The target was a DUF4254 domain-containing protein from Nocardia.

Target sequence: MIAIGPTADLPSKYQLLHACRGSVPAGHPLLDGAHRLAVLHARRWSSDRDGVDVVDQARTLLIAELDRWVTGRFPPAHGAASIHTETLGAVIDRLAYYTAAAEAAPNAAELRCLWRKLGELAVAYSDLAAEVRRGVRRLPGCS

Starting minibinder sequence: QKKKKKKKFKKFKKLLIKIFWEAFDSFEQKEQEEEESGDDRESDARDFFDFLAFMEEPVEAVEIYIAFN

All structures and binding outcomes here were computed, and none was measured.

## Candidate 1: K13M and E31P

Judged against the parent (the best design so far, here the starting binder), the K13M/E31P variant had a far looser predicted hold on the target. It gave no reliable pose. Binder K13 had hydrogen-bonded to the backbone of target E103 and A105, and binder E31 had rested against target Y14. Methionine cannot donate those bonds and proline disrupts helices, so either mutation could have been responsible.

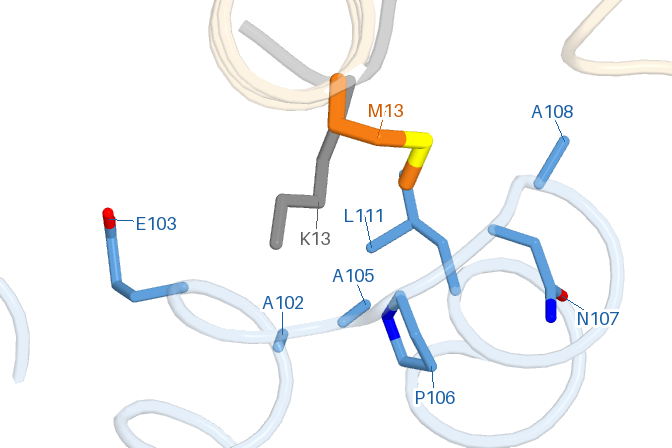
K13M near target E103 and A105, with the old side chain in gray, the new one in orange and target residues in blue. Here and below, any dashes link polar atoms that lie close in one sampled model; the text follows the consensus of the predictions, so the two can differ.

## Candidate 2: F9L

As a result of F9L, predicted affinity was lost. Binder F9, in the first helix, had lain against target P106, N107 and A108, where a loop runs into a helix. Leucine kept no steady contact, probably because it lacked the reach and broad face of an aromatic ring. The parent stayed.

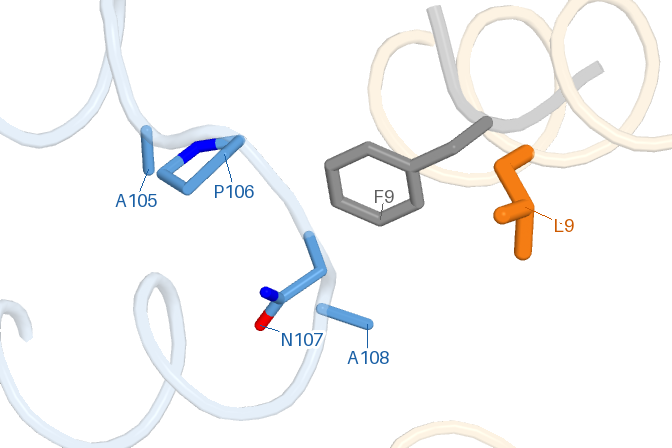
F9L beside target P106, N107 and A108.

## Candidate 3: A45D

With A45D, the complex was predicted to form more readily. Binder A45, in the second helix, had made no lasting contact. The aspartate touched target V123 and took over a salt bridge to target K13 from binder D47, while binder F48 gained packing against target K13 and L17. A better-placed charge and the extra packing may have outweighed the nearby like charge of target D127. This candidate became the parent.

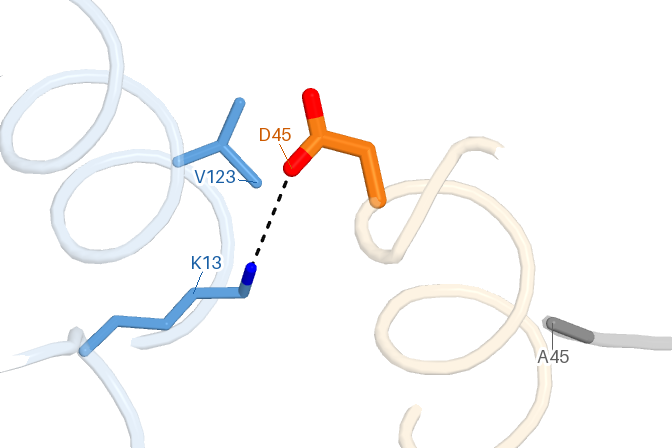
A45D with target K13 and V123, the old binder laid onto the new pose.

## Candidate 4: F24W

With F24W, the binder likely ranked far below the parent. Tryptophan touched the same target residues as the first-helix phenylalanine had: Y14, L17 and H18. However, binder F48 lost its hold on target Y14 and L17, suggesting that the larger ring crowded a patch shared by both binder helices. The mutation was dropped.

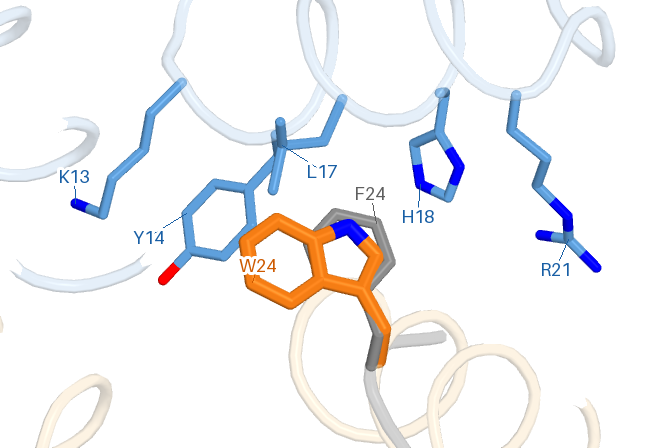
F24W among target Y14, L17 and H18.

## Candidate 5: K13F and E31Y

Under K13F and E31Y, predicted affinity fell sharply. No dependable pose emerged, and the parent was kept. Phenylalanine could not replace the hydrogen bonds from binder K13 to the target backbone, and tyrosine put a bulky ring where binder E31 had hydrogen-bonded to target Y14. As in candidate 1, the two effects could not be separated.

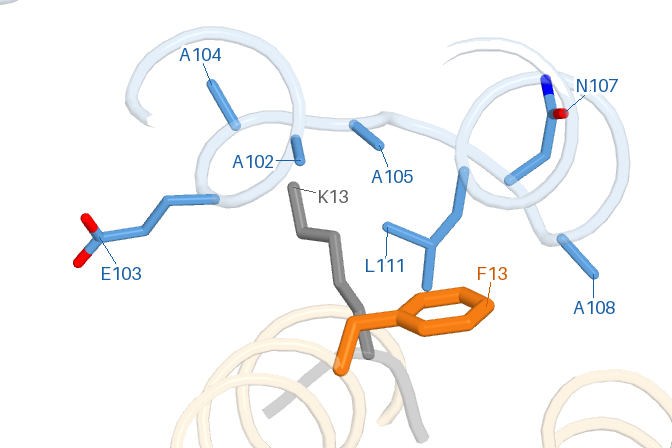
K13F near target E103, A104 and A105.

## Candidate 6: K13R and E56I

The K13R/E56I binder was predicted to be on par with the parent. Arginine, also a positively charged donor, preserved the backbone bonds to target E103 and A105 and additionally touched A104. In the second helix, isoleucine still met target R112 but gave up the salt bridge from binder E56 to target R116. That bridge appeared dispensable, unless other changes compensated. Neither mutation was kept.

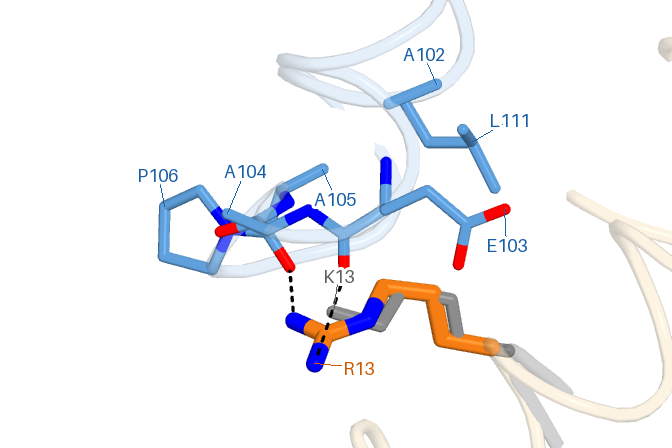
K13R alongside target E103, A104 and A105.

## Candidate 7: F9W and E31D

Against the parent, F9W with E31D left the modelled hold neither firmer nor looser. Tryptophan retained the packing on target P106, N107, A108 and L111, and added hydrogen bonding to the backbone of A105 and P106, which a phenylalanine ring cannot offer. The shorter aspartate lost the hydrogen bond to target Y14 and only grazed it. A gain and a loss may have cancelled, and the parent stayed.

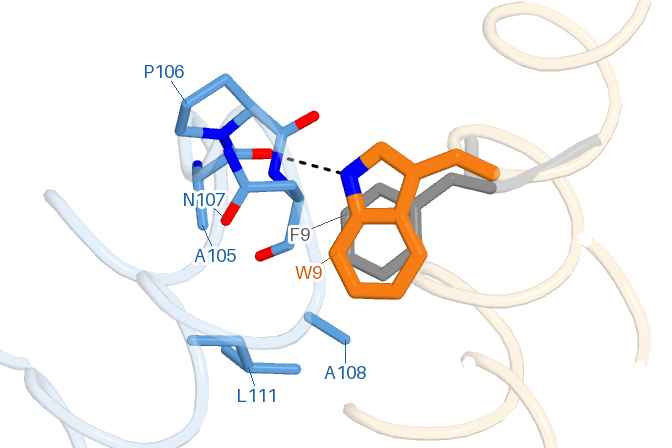
F9W by target A105, P106, N107, A108 and L111.

## Candidate 8: W21F

W21F cost a large amount of predicted affinity. Binder W21, in the first helix, had covered target L17, R21 and T99, and the variant could not be placed on the target with confidence. Phenylalanine is aromatic too, but its smaller ring may have been unable to span that surface. It was not adopted.

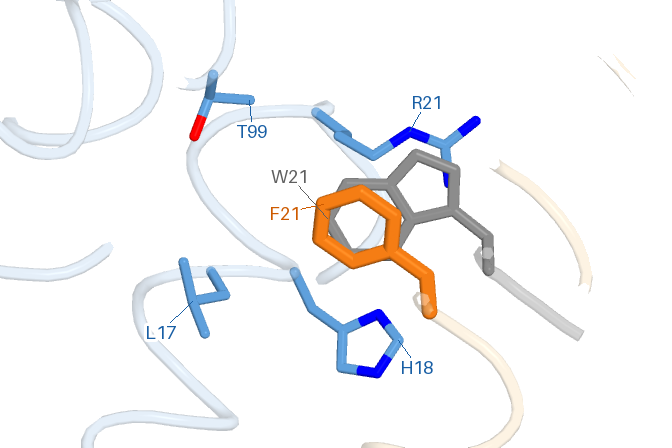
W21F near target L17, R21 and T99.

## Candidate 9: W21F and A53Q

When the binder carried W21F and A53Q, its complex was expected to form far less readily. Again there was no trustworthy pose. Binder A53, in the second helix, had no steady target contact in the parent, and glutamine there did not rescue the design. Since W21F alone had given the same result, the effect of A53Q remained unknown. Both were discarded.

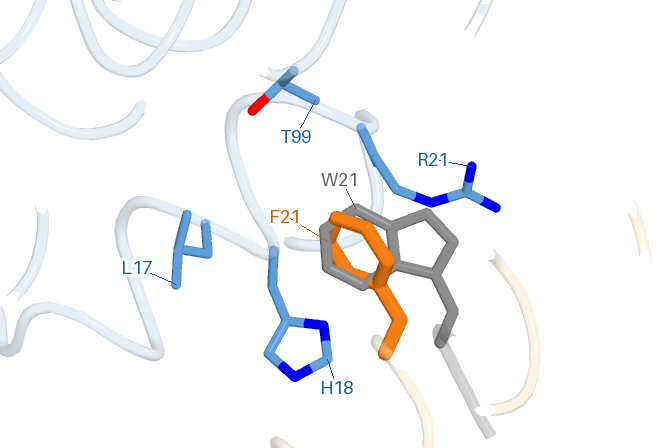
W21F with target L17, H18, R21 and T99.

## Candidate 10: F24L

F24L likely placed the binder well below the parent. Leucine still touched target Y14 and L17 but no longer H18. Binder W21 and D25 picked up contacts with target H18, while D25 lost its salt bridge to target R21 and binder E31 its hydrogen bond to target Y14. With both a larger and a smaller side chain faring badly, the site seemed closely matched to phenylalanine, which was retained.

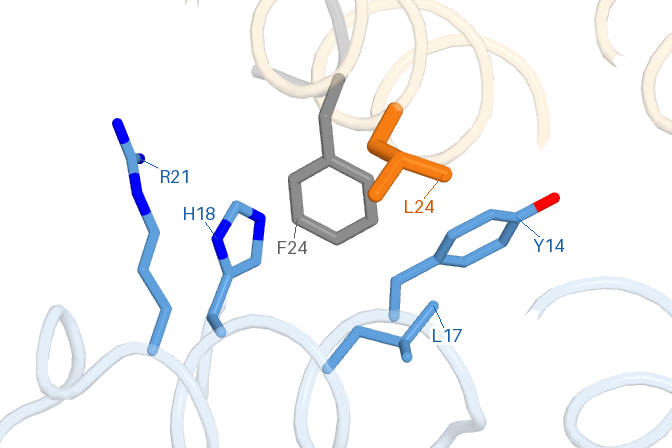
F24L beside target Y14, L17 and H18.

## Candidate 11: E28F and F49L

Under E28F and F49L, computed affinity moved steeply downward. No credible pose was found. Binder E28 had leaned on target Y14 and hydrogen-bonded to H18, a bond phenylalanine cannot make. Binder F49 had covered target V123 from the second helix, and leucine offered less surface for that. Either change could have mattered, and neither was carried forward.

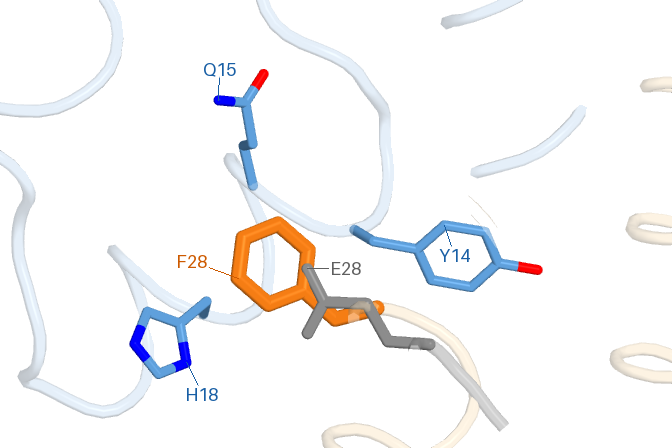
E28F near target Y14, Q15 and H18.

## Candidate 12: K13R and S43T

The binder with K13R and S43T was likely about as tight as the parent. Arginine again kept the bonds to the backbone of target E103 and A105 and reached A104. Binder position 43, in a loop, made no steady target contact as serine or threonine. Both mutations were conservative, consistent with the level result, and the parent was unchanged.

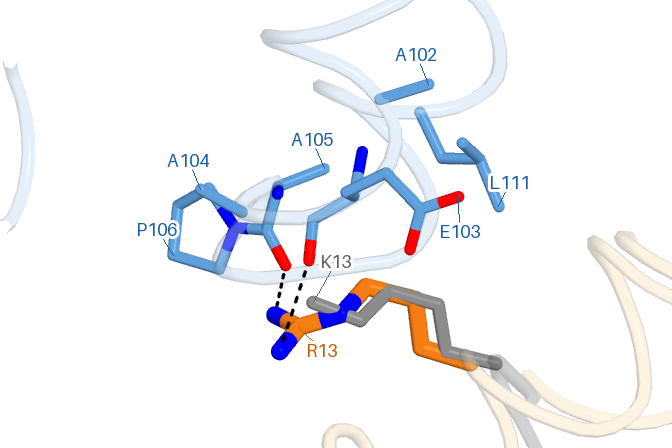
K13R next to target E103, A104 and A105.

## Candidate 13: F9W and F27Y

Compared with the parent, the F9W/F27Y variant had a firmer predicted hold. As in candidate 7, tryptophan kept the aromatic packing and added hydrogen bonding to the backbone of target A105 and P106, this time with binder E31 intact. Binder position 27, in the first helix, had no steady target contact before or after. The contacts pointed toward W9, but neither mutation was tested alone, so the credit belonged to the pair. This candidate became the parent.

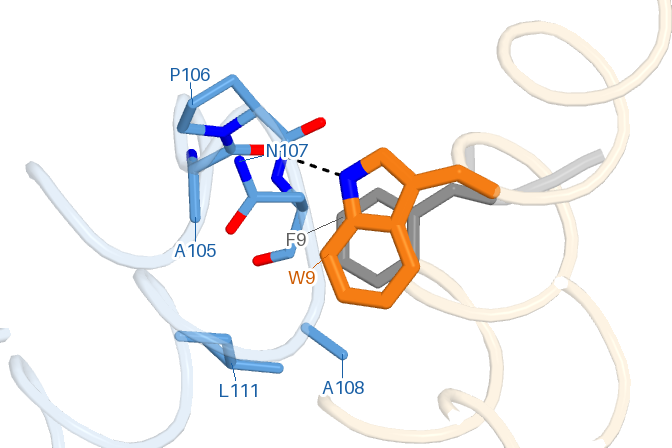
F9W at target A105, P106, N107, A108 and L111.

## Candidate 14: F20R and L52E

As a result of F20R and L52E, much predicted affinity was lost. Binder F20 had packed against target W115 and L118, whereas arginine touched only W115. Binder L52 had lain over target G119, whereas glutamate sat against the like-charged target E120. Binder F48 also lost contact with target K13 and Y14. Charge on a nonpolar patch and repulsion were both plausible causes, and the pair was dropped.

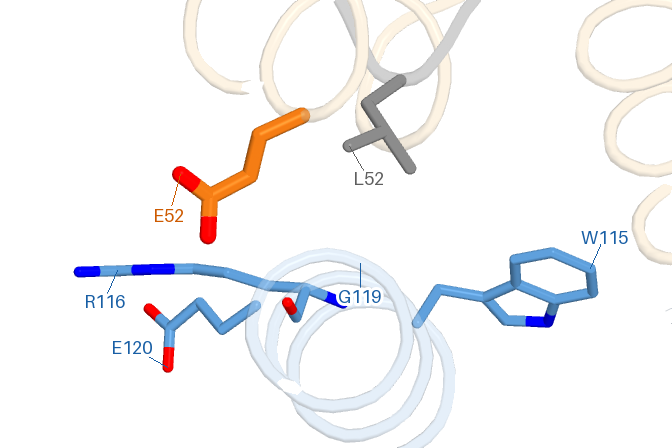
L52E near target G119 and E120.

## Candidate 15: W21F

When the new parent underwent W21F, the complex was predicted to form much less readily. This time a pose was available. Phenylalanine kept the contacts with target L17 and R21 and added H18. However, binder D25 traded its salt bridge to target R21 for a hydrogen bond to H18, binder E28 lost its own bond to H18, and binder F48 left target L17. Tryptophan may have helped hold these neighbors in position, and it was retained.

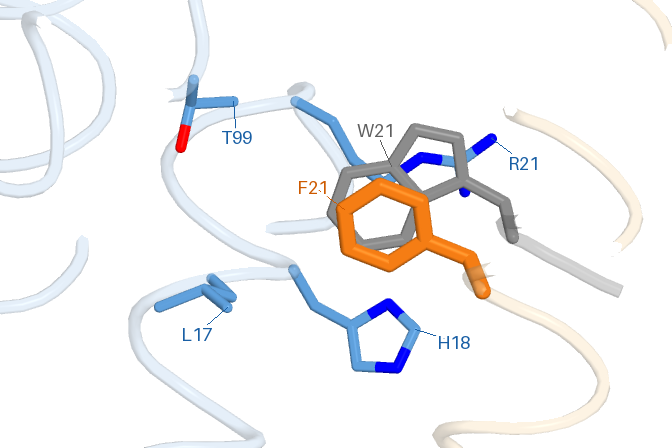
W21F among target L17, H18 and R21.

## Candidate 16: K13R

With K13R alone, the binder likely ranked alongside the parent. The backbone bonds to target E103 and A105 persisted, and the added contact with A104 brought no evident benefit. This agreed with candidates 6 and 12, suggesting that either long, positive donor suited the site. Lysine stayed.

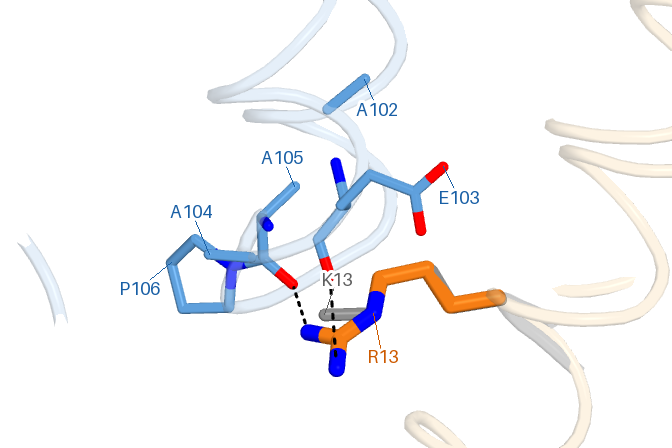
K13R with target E103, A104, A105 and P106.

## Candidate 17: E63L

Under E63L, modelled affinity moved downward. Binder E63, late in the second helix, had touched target A108 and formed a salt bridge with R112. Leucine made no lasting contact, and binder V59 also came away from target A108. The charge pair probably helped secure this end of the helix, so the parent kept its glutamate.

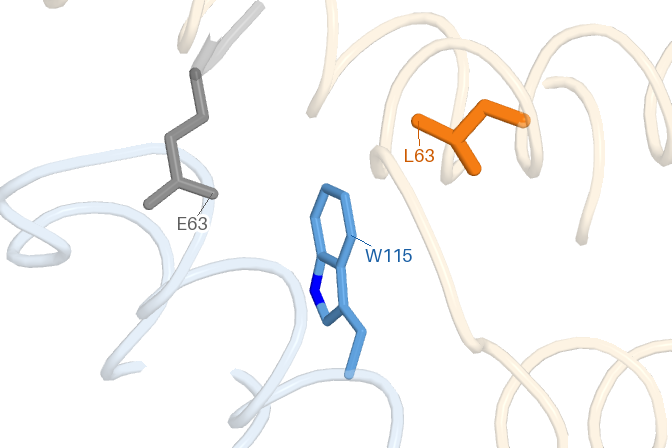
E63L with target W115, the old binder laid onto the new pose.

## Candidate 18: W21F and L52I

The W21F/L52I binder was predicted to be looser than the parent. As in candidate 15, phenylalanine touched target L17, H18 and R21, while the bridge from binder D25 to target R21 and the bond from binder E28 to target H18 disappeared. Isoleucine covered target G119 as leucine had, and binder E31 gained a salt bridge to target K13. The drop was milder than with W21F alone, though the contacts did not clearly explain why. Neither mutation was kept.

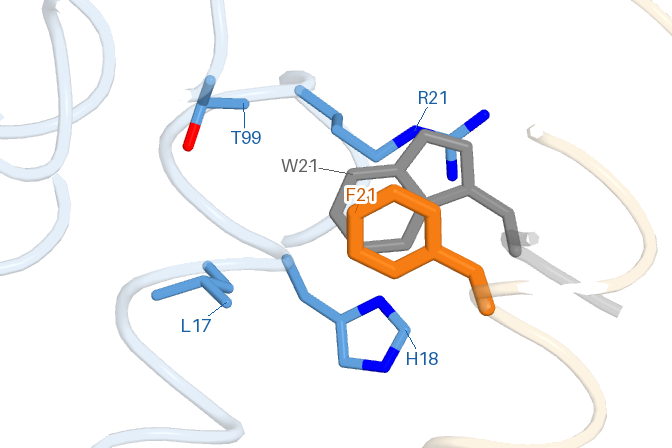
W21F beside target L17, H18 and R21.

## Candidate 19: W21F and E31D

Judged against the parent, W21F with E31D gave a much looser predicted hold. Phenylalanine kept target R21 but lost L17, and aspartate scarcely reached target Y14, where glutamate had hydrogen-bonded. Binder I17 also lost target W115, and binder F48 lost target L17. W21F alone had already caused a large drop, so any further cost of E31D was unclear. The parent stayed.

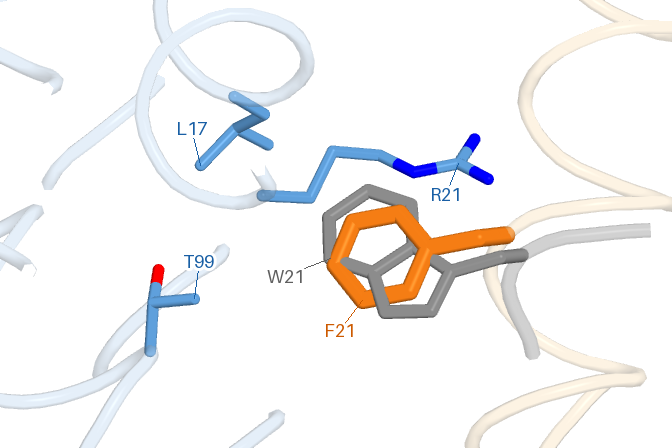
W21F near target L17, R21 and T99.

## The best design and what the predictions favored

The best design was candidate 13, carrying A45D, F9W and F27Y. It was predicted to bind far better than the starting design, with a confidently modelled interface.

Final sequence: QKKKKKKKWKKFKKLLIKIFWEAFDSYEQKEQEEEESGDDRESDDRDFFDFLAFMEEPVEAVEIYIAFN

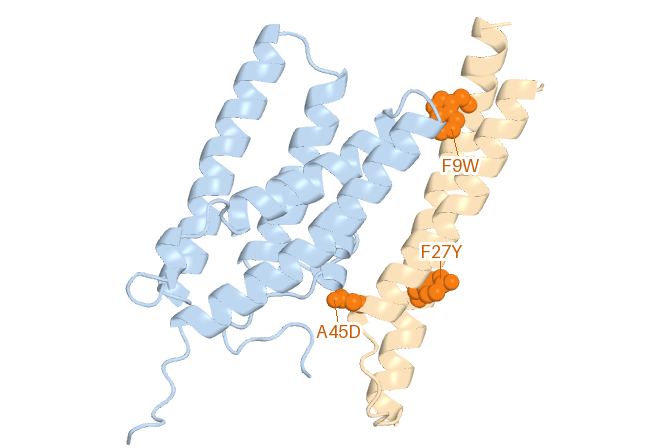
The whole final complex, with the target in pale blue, the binder in pale orange and side chains that differ from the start as orange spheres.

The predictions favored aromatic side chains of particular sizes on the binder's first helix: tryptophan at 21 against target L17 and R21, and phenylalanine at 24 against target Y14, L17 and H18. Position 9 favored an aromatic ring over leucine, with tryptophan also bonding to the backbone of the target's A105–P106 loop. Position 13 accepted lysine or arginine as a donor to the backbone of target E103 and A105.

Nonpolar binder residues carried the rest of the packing, notably F20 on target W115 and L118, F48 across target Y14, L17 and A122, F49 on target V123, and L52 on target G119. These were changed only in pairs or not at all, so their individual worth was less certain.

Around this packing, the predictions favored acidic binder residues facing the target's positive charges: D45 with target K13, E63 with target R112 and, less directly tested, D25 with target R21. Binder E28 and E31 supplied hydrogen bonds to target H18 and Y14.

The clearest things to avoid were phenylalanine at binder position 21, a larger or smaller side chain at 24, and leucine at 9 or 63. Paired mutations also argued, more tentatively, against nonpolar residues at 13 and against charges at 20 and 52, including an acid beside target E120.